User: An arginine on a target loop meets two binder glutamates at this site. The target is a Rieske 2Fe-2S domain-containing protein from Sulfuracidifex metallicus, and its partner is a 63-residue minibinder.

Target: MSHPKVIKVKGFSVITLEKNDKIYAWYSGCPHKRRPLDEAEIDGDTVICPFHGAVFSLITGDMLKPPQSKTPCEGCKLIRVNLEGEPTFEIDPFPVSLPHRK

Starting binder: PNIEEFEKMDFRNQDDLMFEAVMVAAEIGADPGLSQAEKRRRIDRVKRIYERHLDKIEAMQAQ

Backbone model:
Amino acid sequence: MSHPKVIKVKGFSVITLEKNDKIYAWYSGCPHKRRPLDEAEIDGDTVICPFHGAVFSLITGDMLKPPQSKTPCEGCKLIRVNLEGEPTFEIDPFPVSLPHRK
Amino acid sequence: PNIEEFEKMDFRNQDDLMFEAVMVAAEIGADPGLSQAEKRRRIDRVKRIYERHLDKIEAMQAQ
Repeated sequence: MSHPKVIKVKGFSVITLEKNDKIYAWYSGCPHKRRPLDEAEIDGDTVICPFHGAVFSLITGDMLKPPQSKTPCEGCKLIRVNLEGEPTFEIDPFPVSLPHRK
Repeated sequence: PNIEEFEKMDFRNQDDLMFEAVMVAAEIGADPGLSQAEKRRRIDRVKRIYERHLDKIEAMQAQ
């Protein structure tokens, strides 16, 4: 049984989930007010932002419950990360590579 | 921050820099008012600004 977990990869944190022989990796940053998710509660296949309670799917990245805040988060979703080689962030409409130097 | 604000920020480490760059690029990608070509152009600019900030961090760490 695989559980979601936060790992550090090449200087940044990702939340990983293994399900149905697939590995999903998500950048550990909440799009609502740009808050880190490193310490966020994980409930099944979801992650709960600790700041305003927004809930995101670790399968699709979609926001499942909006934040309890007066600041809306329209179209918010987690950013999927490709971890093969140089980190690549799957940002619409095309993947973005941001090299880490060390 | 928008691209212009991102360009003027200061960073001490690559983790904080990468966080801001990812968030700026994601906001550009989510903007319904931009064509795909405009999104590409602006995200390419974010990547160039990101690399300039990396150079600054390396210069500070060489002291």

How do they fit together?

Reply: The binder's second helix lies against that arginine, Arg34, and target Tyr27 and Phe89. Its third follows the target loop from Pro93 to Arg101. All structures and outcomes here come from computational prediction, not experiment. Each round changes the parent, the best binder so far, and is compared with it.

User: What does Glu58→Phe do?

Reply: Glu58 forms a salt bridge with target Arg101. The change is predicted to be neutral and is not kept. Phenylalanine rests against target Arg101 and Lys102, perhaps making up for the lost charge pair.

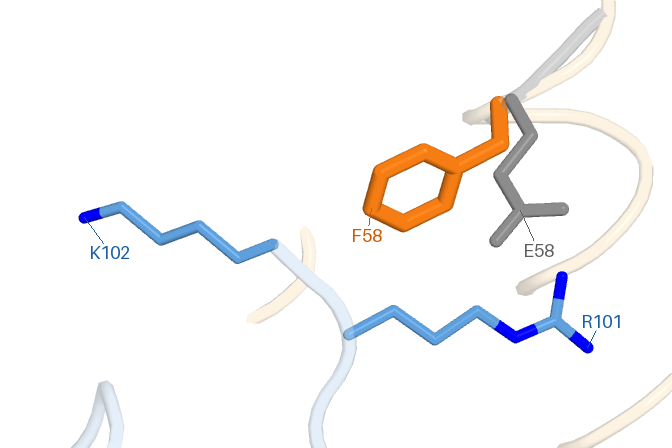
Glu58→Phe beside target Arg101 and Lys102, with the old side chain gray, the new orange and target residues blue. Dashes in these pictures mark polar contacts in a single prediction; the discussion ignores those that don't recur across predictions.

User: And Gln14→Glu + Lys47→Val?

Reply: Gln14 touches target His100 and hydrogen-bonds to Arg101's backbone; Lys47 meets target Val96. Predicted affinity holds steady, so the parent stays. Glu14 bonds to His100 instead, possibly an even trade, while Val47 only grazes the loop.

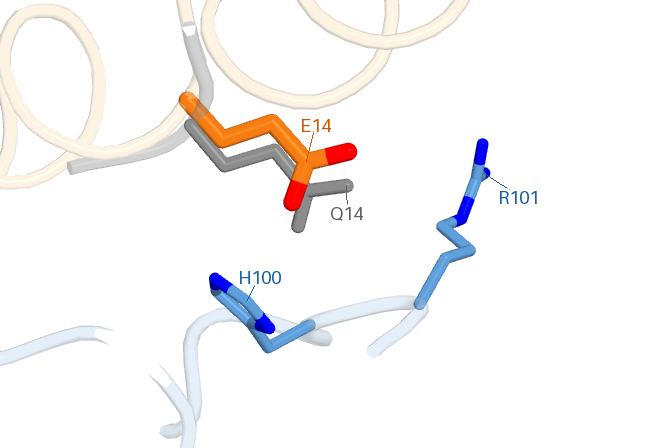
Gln14→Glu with target His100 and Arg101.

User: What about Ala21→Trp?

Reply: Ala21 just brushes target Leu98. The variant is a poorer predicted binder and is dropped. It has no reliable modelled placement, so crowding by the large ring is only a guess.

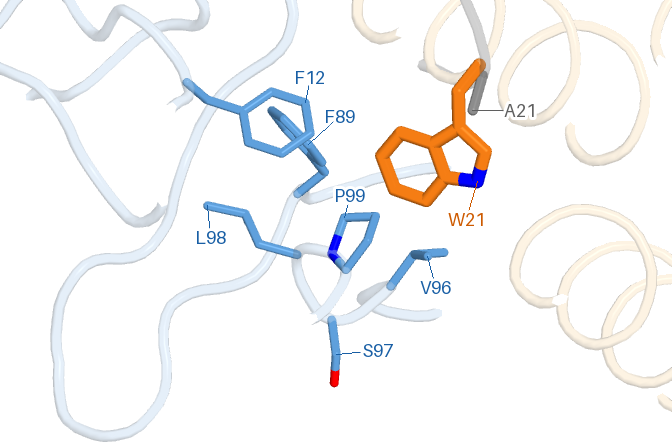
Ala21→Trp among target Phe12, Phe89 and Leu98.

User: How does Glu27→Asp fare?

Reply: Glu27 pairs with target Arg34. Shortening it is predicted to be tolerated, though the parent stays. Aspartate keeps the salt bridge, suggesting that either length delivers the charge.

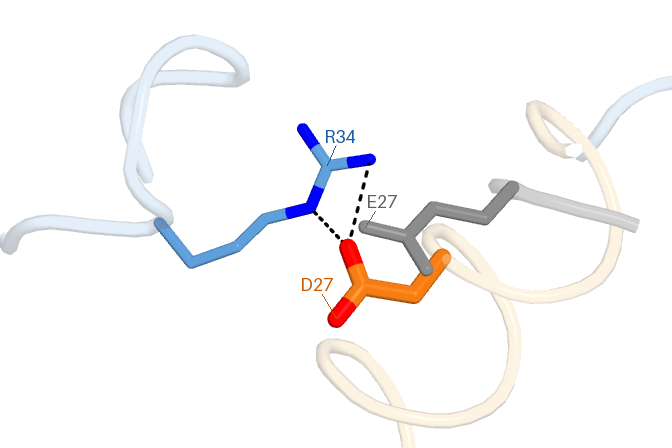
Glu27→Asp beside target Arg34.

User: And Asp15→Asn?

Reply: Asp15 forms a salt bridge with target Lys8 and touches Gly11. Predicted affinity is essentially unchanged, and Asp15 remains. Asparagine makes only glancing contacts, so that bridge appears dispensable.

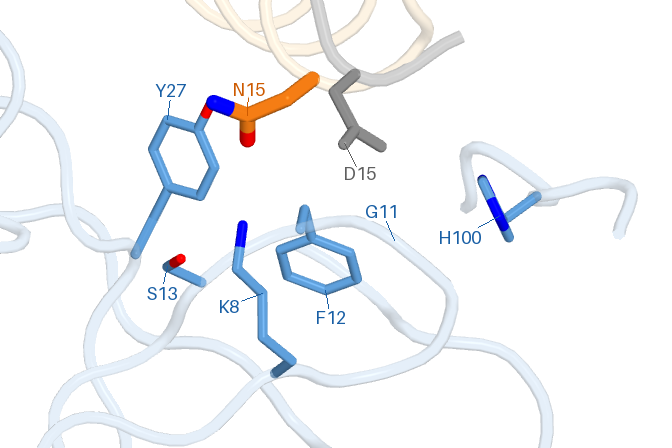
Asp15→Asn near target Lys8, Gly11 and Phe12.

User: What about Asp15→Asn + Gly29→Lys?

Reply: Asp15 again starts paired with target Lys8, while Gly29 skims target Ile91, Asp92 and Pro93. Predicted affinity falls sharply, and the pair is discarded. No dependable arrangement emerges. Since Asn15 alone is neutral, the lysine is the likely cause, by itself or in combination.

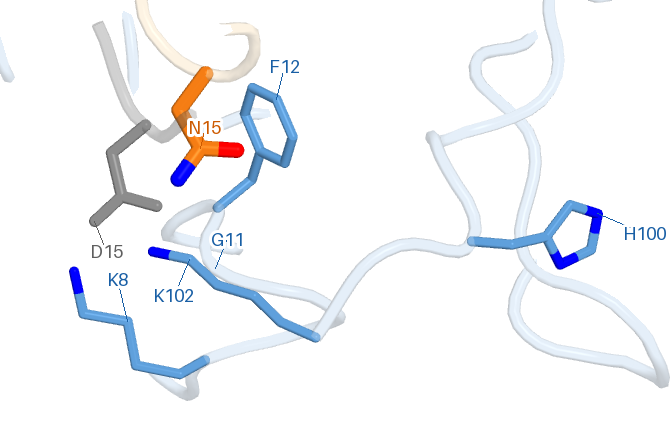
Asp15→Asn with target Lys8, Gly11 and His100.

User: And Met18→Trp + Glu20→Asp?

Reply: Met18 nestles among target Phe12, Phe89, Leu98 and His100, and Glu20 pairs with target Arg34. These changes are predicted to weaken binding and are not kept. The modelled complex is too uncertain to explain why.

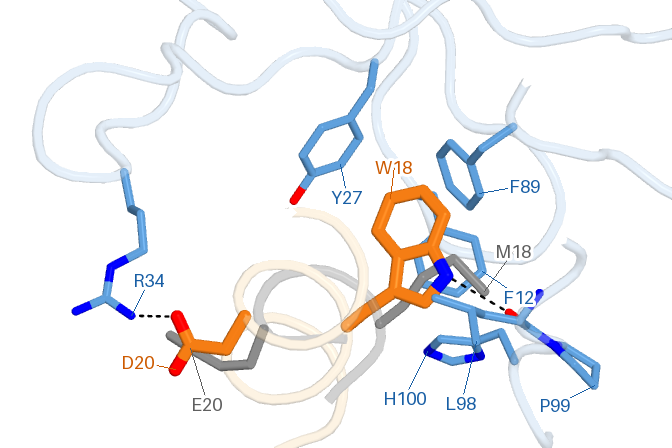
Met18→Trp + Glu20→Asp with target Phe12, Arg34, Phe89 and Leu98.

User: What does Met18→Gln do in that same pocket?

Reply: Predicted affinity rises, and this becomes the parent. Gln18 touches target Tyr27, Phe89 and His100 and hydrogen-bonds to Leu98's backbone. Binder Asp15 and Tyr50 gain hydrogen bonds to target His100 and the Leu98 backbone, respectively. Glutamine probably suits the pocket because it is about methionine's size but adds an amide that can satisfy the backbone.

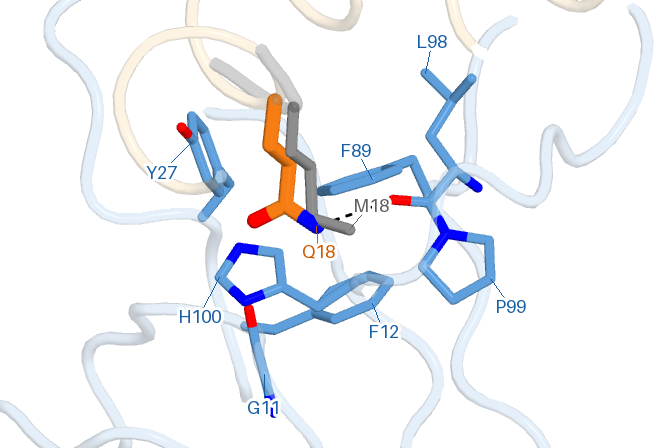
Met18→Gln among target Tyr27, Phe89, Leu98 and His100.

User: How about Val24→Arg + Ala26→Gly?

Reply: Val24 hardly reaches target Arg34, and Ala26 rests on target Ile79. The pair is predicted to be beneficial, and both join Gln18 in the parent. Arg24 lies against Arg34 despite their like charges, while Gly26 nearly loses touch with Ile79. Binder Phe19 and Glu27 gain packing with target Pro36 and Arg34, respectively. The helix may settle differently, but neither change can be credited alone.

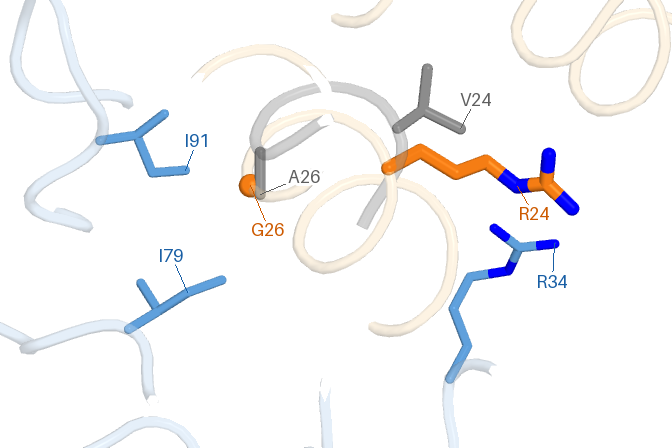
Val24→Arg + Ala26→Gly with target Arg34, Ile79 and Ile91.

User: And Ala25→Met + Lys47→Val?

Reply: Ala25 grazes target Ile91, and Lys47 leans on target Val96. The predicted effect is neutral, leaving the parent in place. Met25 reaches target Ile91, Val96 and Leu98, and Val47 meets Leu98. The added hydrophobic contact may be offset as binder Glu20 loses its salt bridge and Tyr50 its bond to target Leu98.

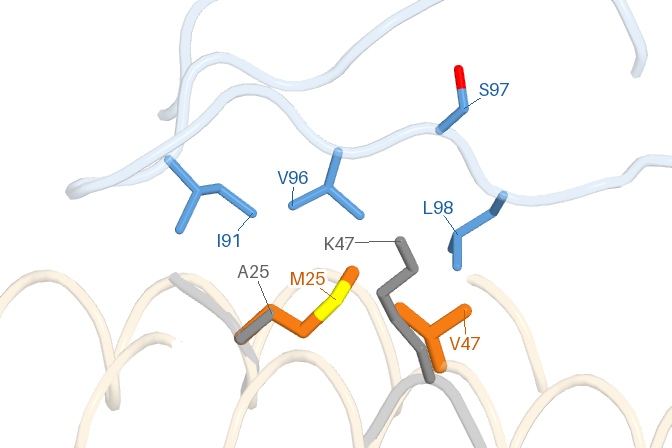
Ala25→Met + Lys47→Val beside target Ile91, Val96 and Leu98.

User: What happens with Gly26→Trp + Glu27→Tyr?

Reply: Gly26 lightly contacts target Ile79 and Ile91, while Glu27 pairs with target Arg34. This is a far poorer predicted binder and is dropped. Trp26 meets target Pro31, Cys76 and Ile79, and Tyr27 hydrogen-bonds to Pro31's backbone. These contacts apparently cannot repay the lost salt bridge, the added bulk or both.

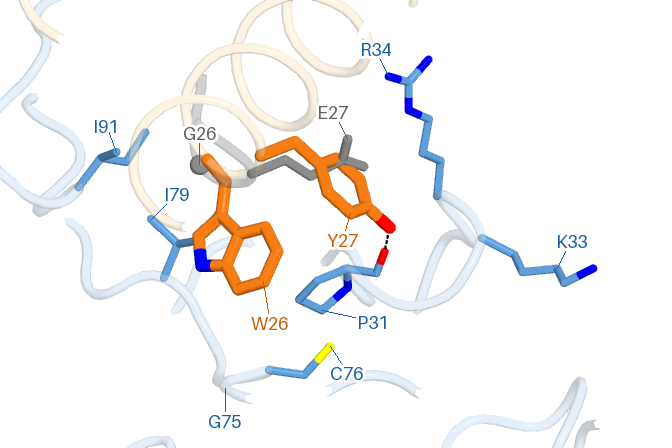
Gly26→Trp + Glu27→Tyr with target Pro31, Arg34, Cys76 and Ile79.

User: And Glu20→Lys + Arg40→Phe?

Reply: Glu20 bridges to target Arg34, and Arg40 lies on target Phe94. The combination is predicted to be severely damaging, so the parent stands. No trustworthy placement results. Lysine might repel Arg34, but its effect is not isolated.

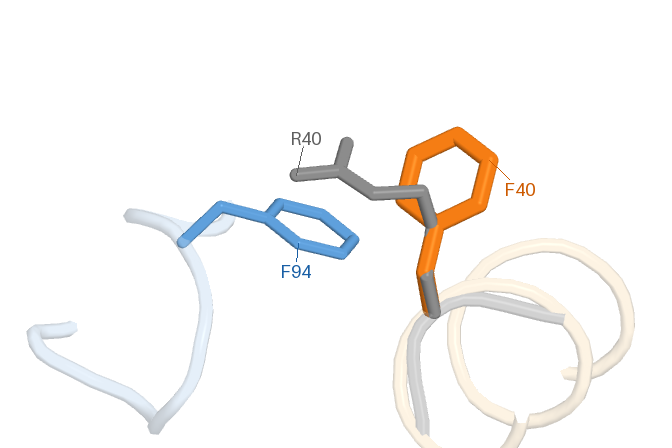
Arg40→Phe beside target Phe94, with the variant superimposed on the parent's pose.

User: What about Gly26→Phe + Arg40→Glu?

Reply: Gly26 sits near target Ile79 and Ile91, and Arg40 against target Phe94. Predicted affinity falls, and neither change is kept. Phe26 contacts target Pro31, Lys77 and Ile79, Glu40 still touches Phe94, and binder Glu20 loses its salt bridge. A ring at position 26 may displace the helix, though the charge reversal could also contribute.

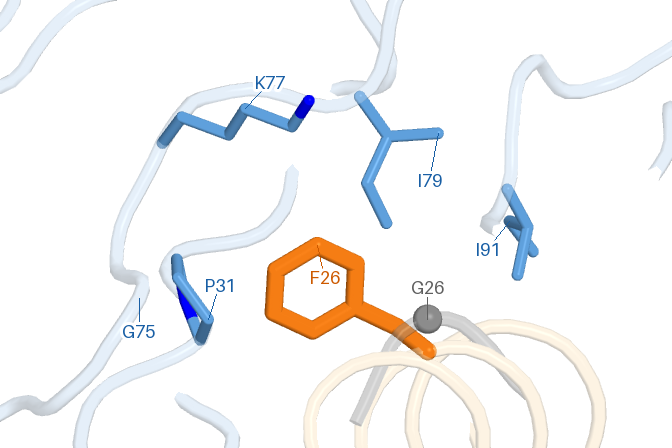
Gly26→Phe among target Pro31, Lys77 and Ile79.

User: How does Tyr50→Met + Glu51→Gln fare?

Reply: Tyr50 hydrogen-bonds to the target backbone at Leu98 and Pro99; Glu51 scarcely meets target Arg101. The pair is predicted to be tolerated without displacing the parent. Met50 lies against Leu98 and Pro99, and Gln51 against Pro99. This packing, with a new bond from binder Gln18 to target Lys10's backbone, may replace the tyrosine's hydrogen bonds.

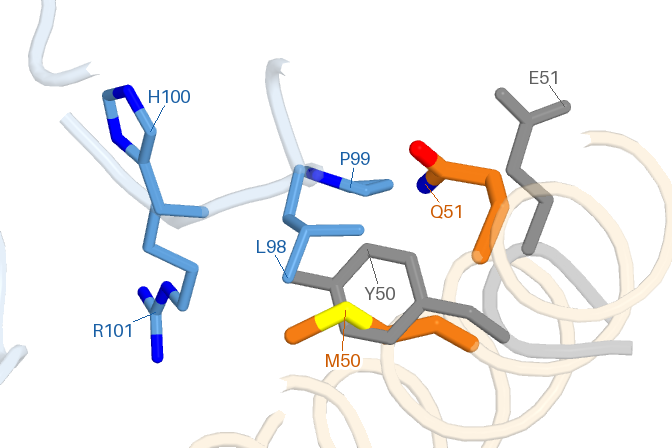
Tyr50→Met + Glu51→Gln with target Leu98, Pro99 and Arg101.

User: And Val22→Leu + Glu27→Trp?

Reply: Val22 fits against target Tyr27, Phe89 and Leu98, and Glu27 pairs with target Arg34. The changes are predicted to weaken binding greatly and are discarded. Leu22 adds contact with target Phe12, while Trp27 meets target Pro31 instead of Arg34. Losing the salt bridge is a plausible cause, as is crowding by leucine.

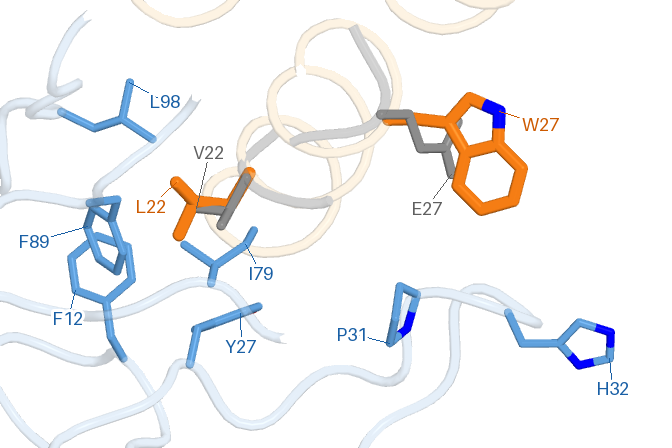
Val22→Leu + Glu27→Trp with target Phe12, Tyr27, Pro31 and Phe89.

User: What about Glu20→Gln + Gly29→Val?

Reply: Glu20 pairs with target Arg34, and Gly29 skims target Ile91 and Asp92. This round is predicted to be strongly deleterious, so the parent stays. Gln20 hardly reaches Arg34, Val29 presses on target Ile91 and Phe94, and binder Lys39 loses its hold on target Asp92 and Pro93. Because Glu20's bridge also disappears in neutral rounds, crowding by valine seems likelier, though unproven.

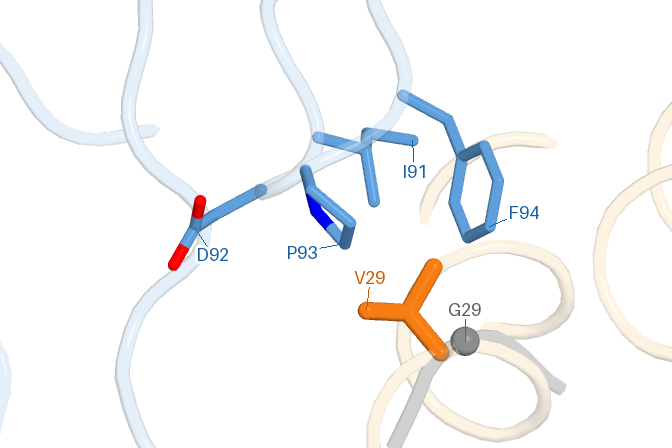
Gly29→Val beside target Ile91, Asp92, Pro93 and Phe94.

User: Which design is best overall?

Reply: The one carrying Met18→Gln + Val24→Arg + Ala26→Gly. It is a far better predicted binder than the start, with moderate confidence in its modelled interface.

Final binder: PNIEEFEKMDFRNQDDLQFEAVMRAGEIGADPGLSQAEKRRRIDRVKRIYERHLDKIEAMQAQ

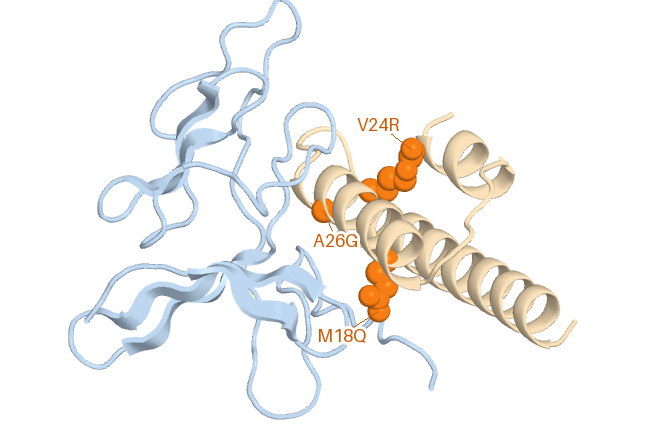
The final complex, with the target pale blue, the binder pale orange and side chains that differ from the start as orange spheres.

User: What does this target want from a binder?

Reply: On the binder's second helix, the predictions favor glutamine at 18, bonding to target Leu98's backbone. Hydrophobic Phe19, Val22 and Met23 cover target Tyr27, while acids at 20 and 27 face target Arg34, with either acid serving at 27. Arg24 and Gly26 are favored as a pair.

On the third helix, Lys39 pairs with target Asp92, Arg40 and Ile43 cover target Phe94, and Tyr50 holds the loop backbone, although methionine is tolerated there alongside Gln51. Asp55 and Glu58 pair with target Arg101, but the charges at binder positions 58 and 15 each appear optional.

The predictions disfavor tryptophan at binder position 21. They also caution against rings at 26, replacing Gly29, and removing the acid at 20 or 27, though those warnings rest on paired changes.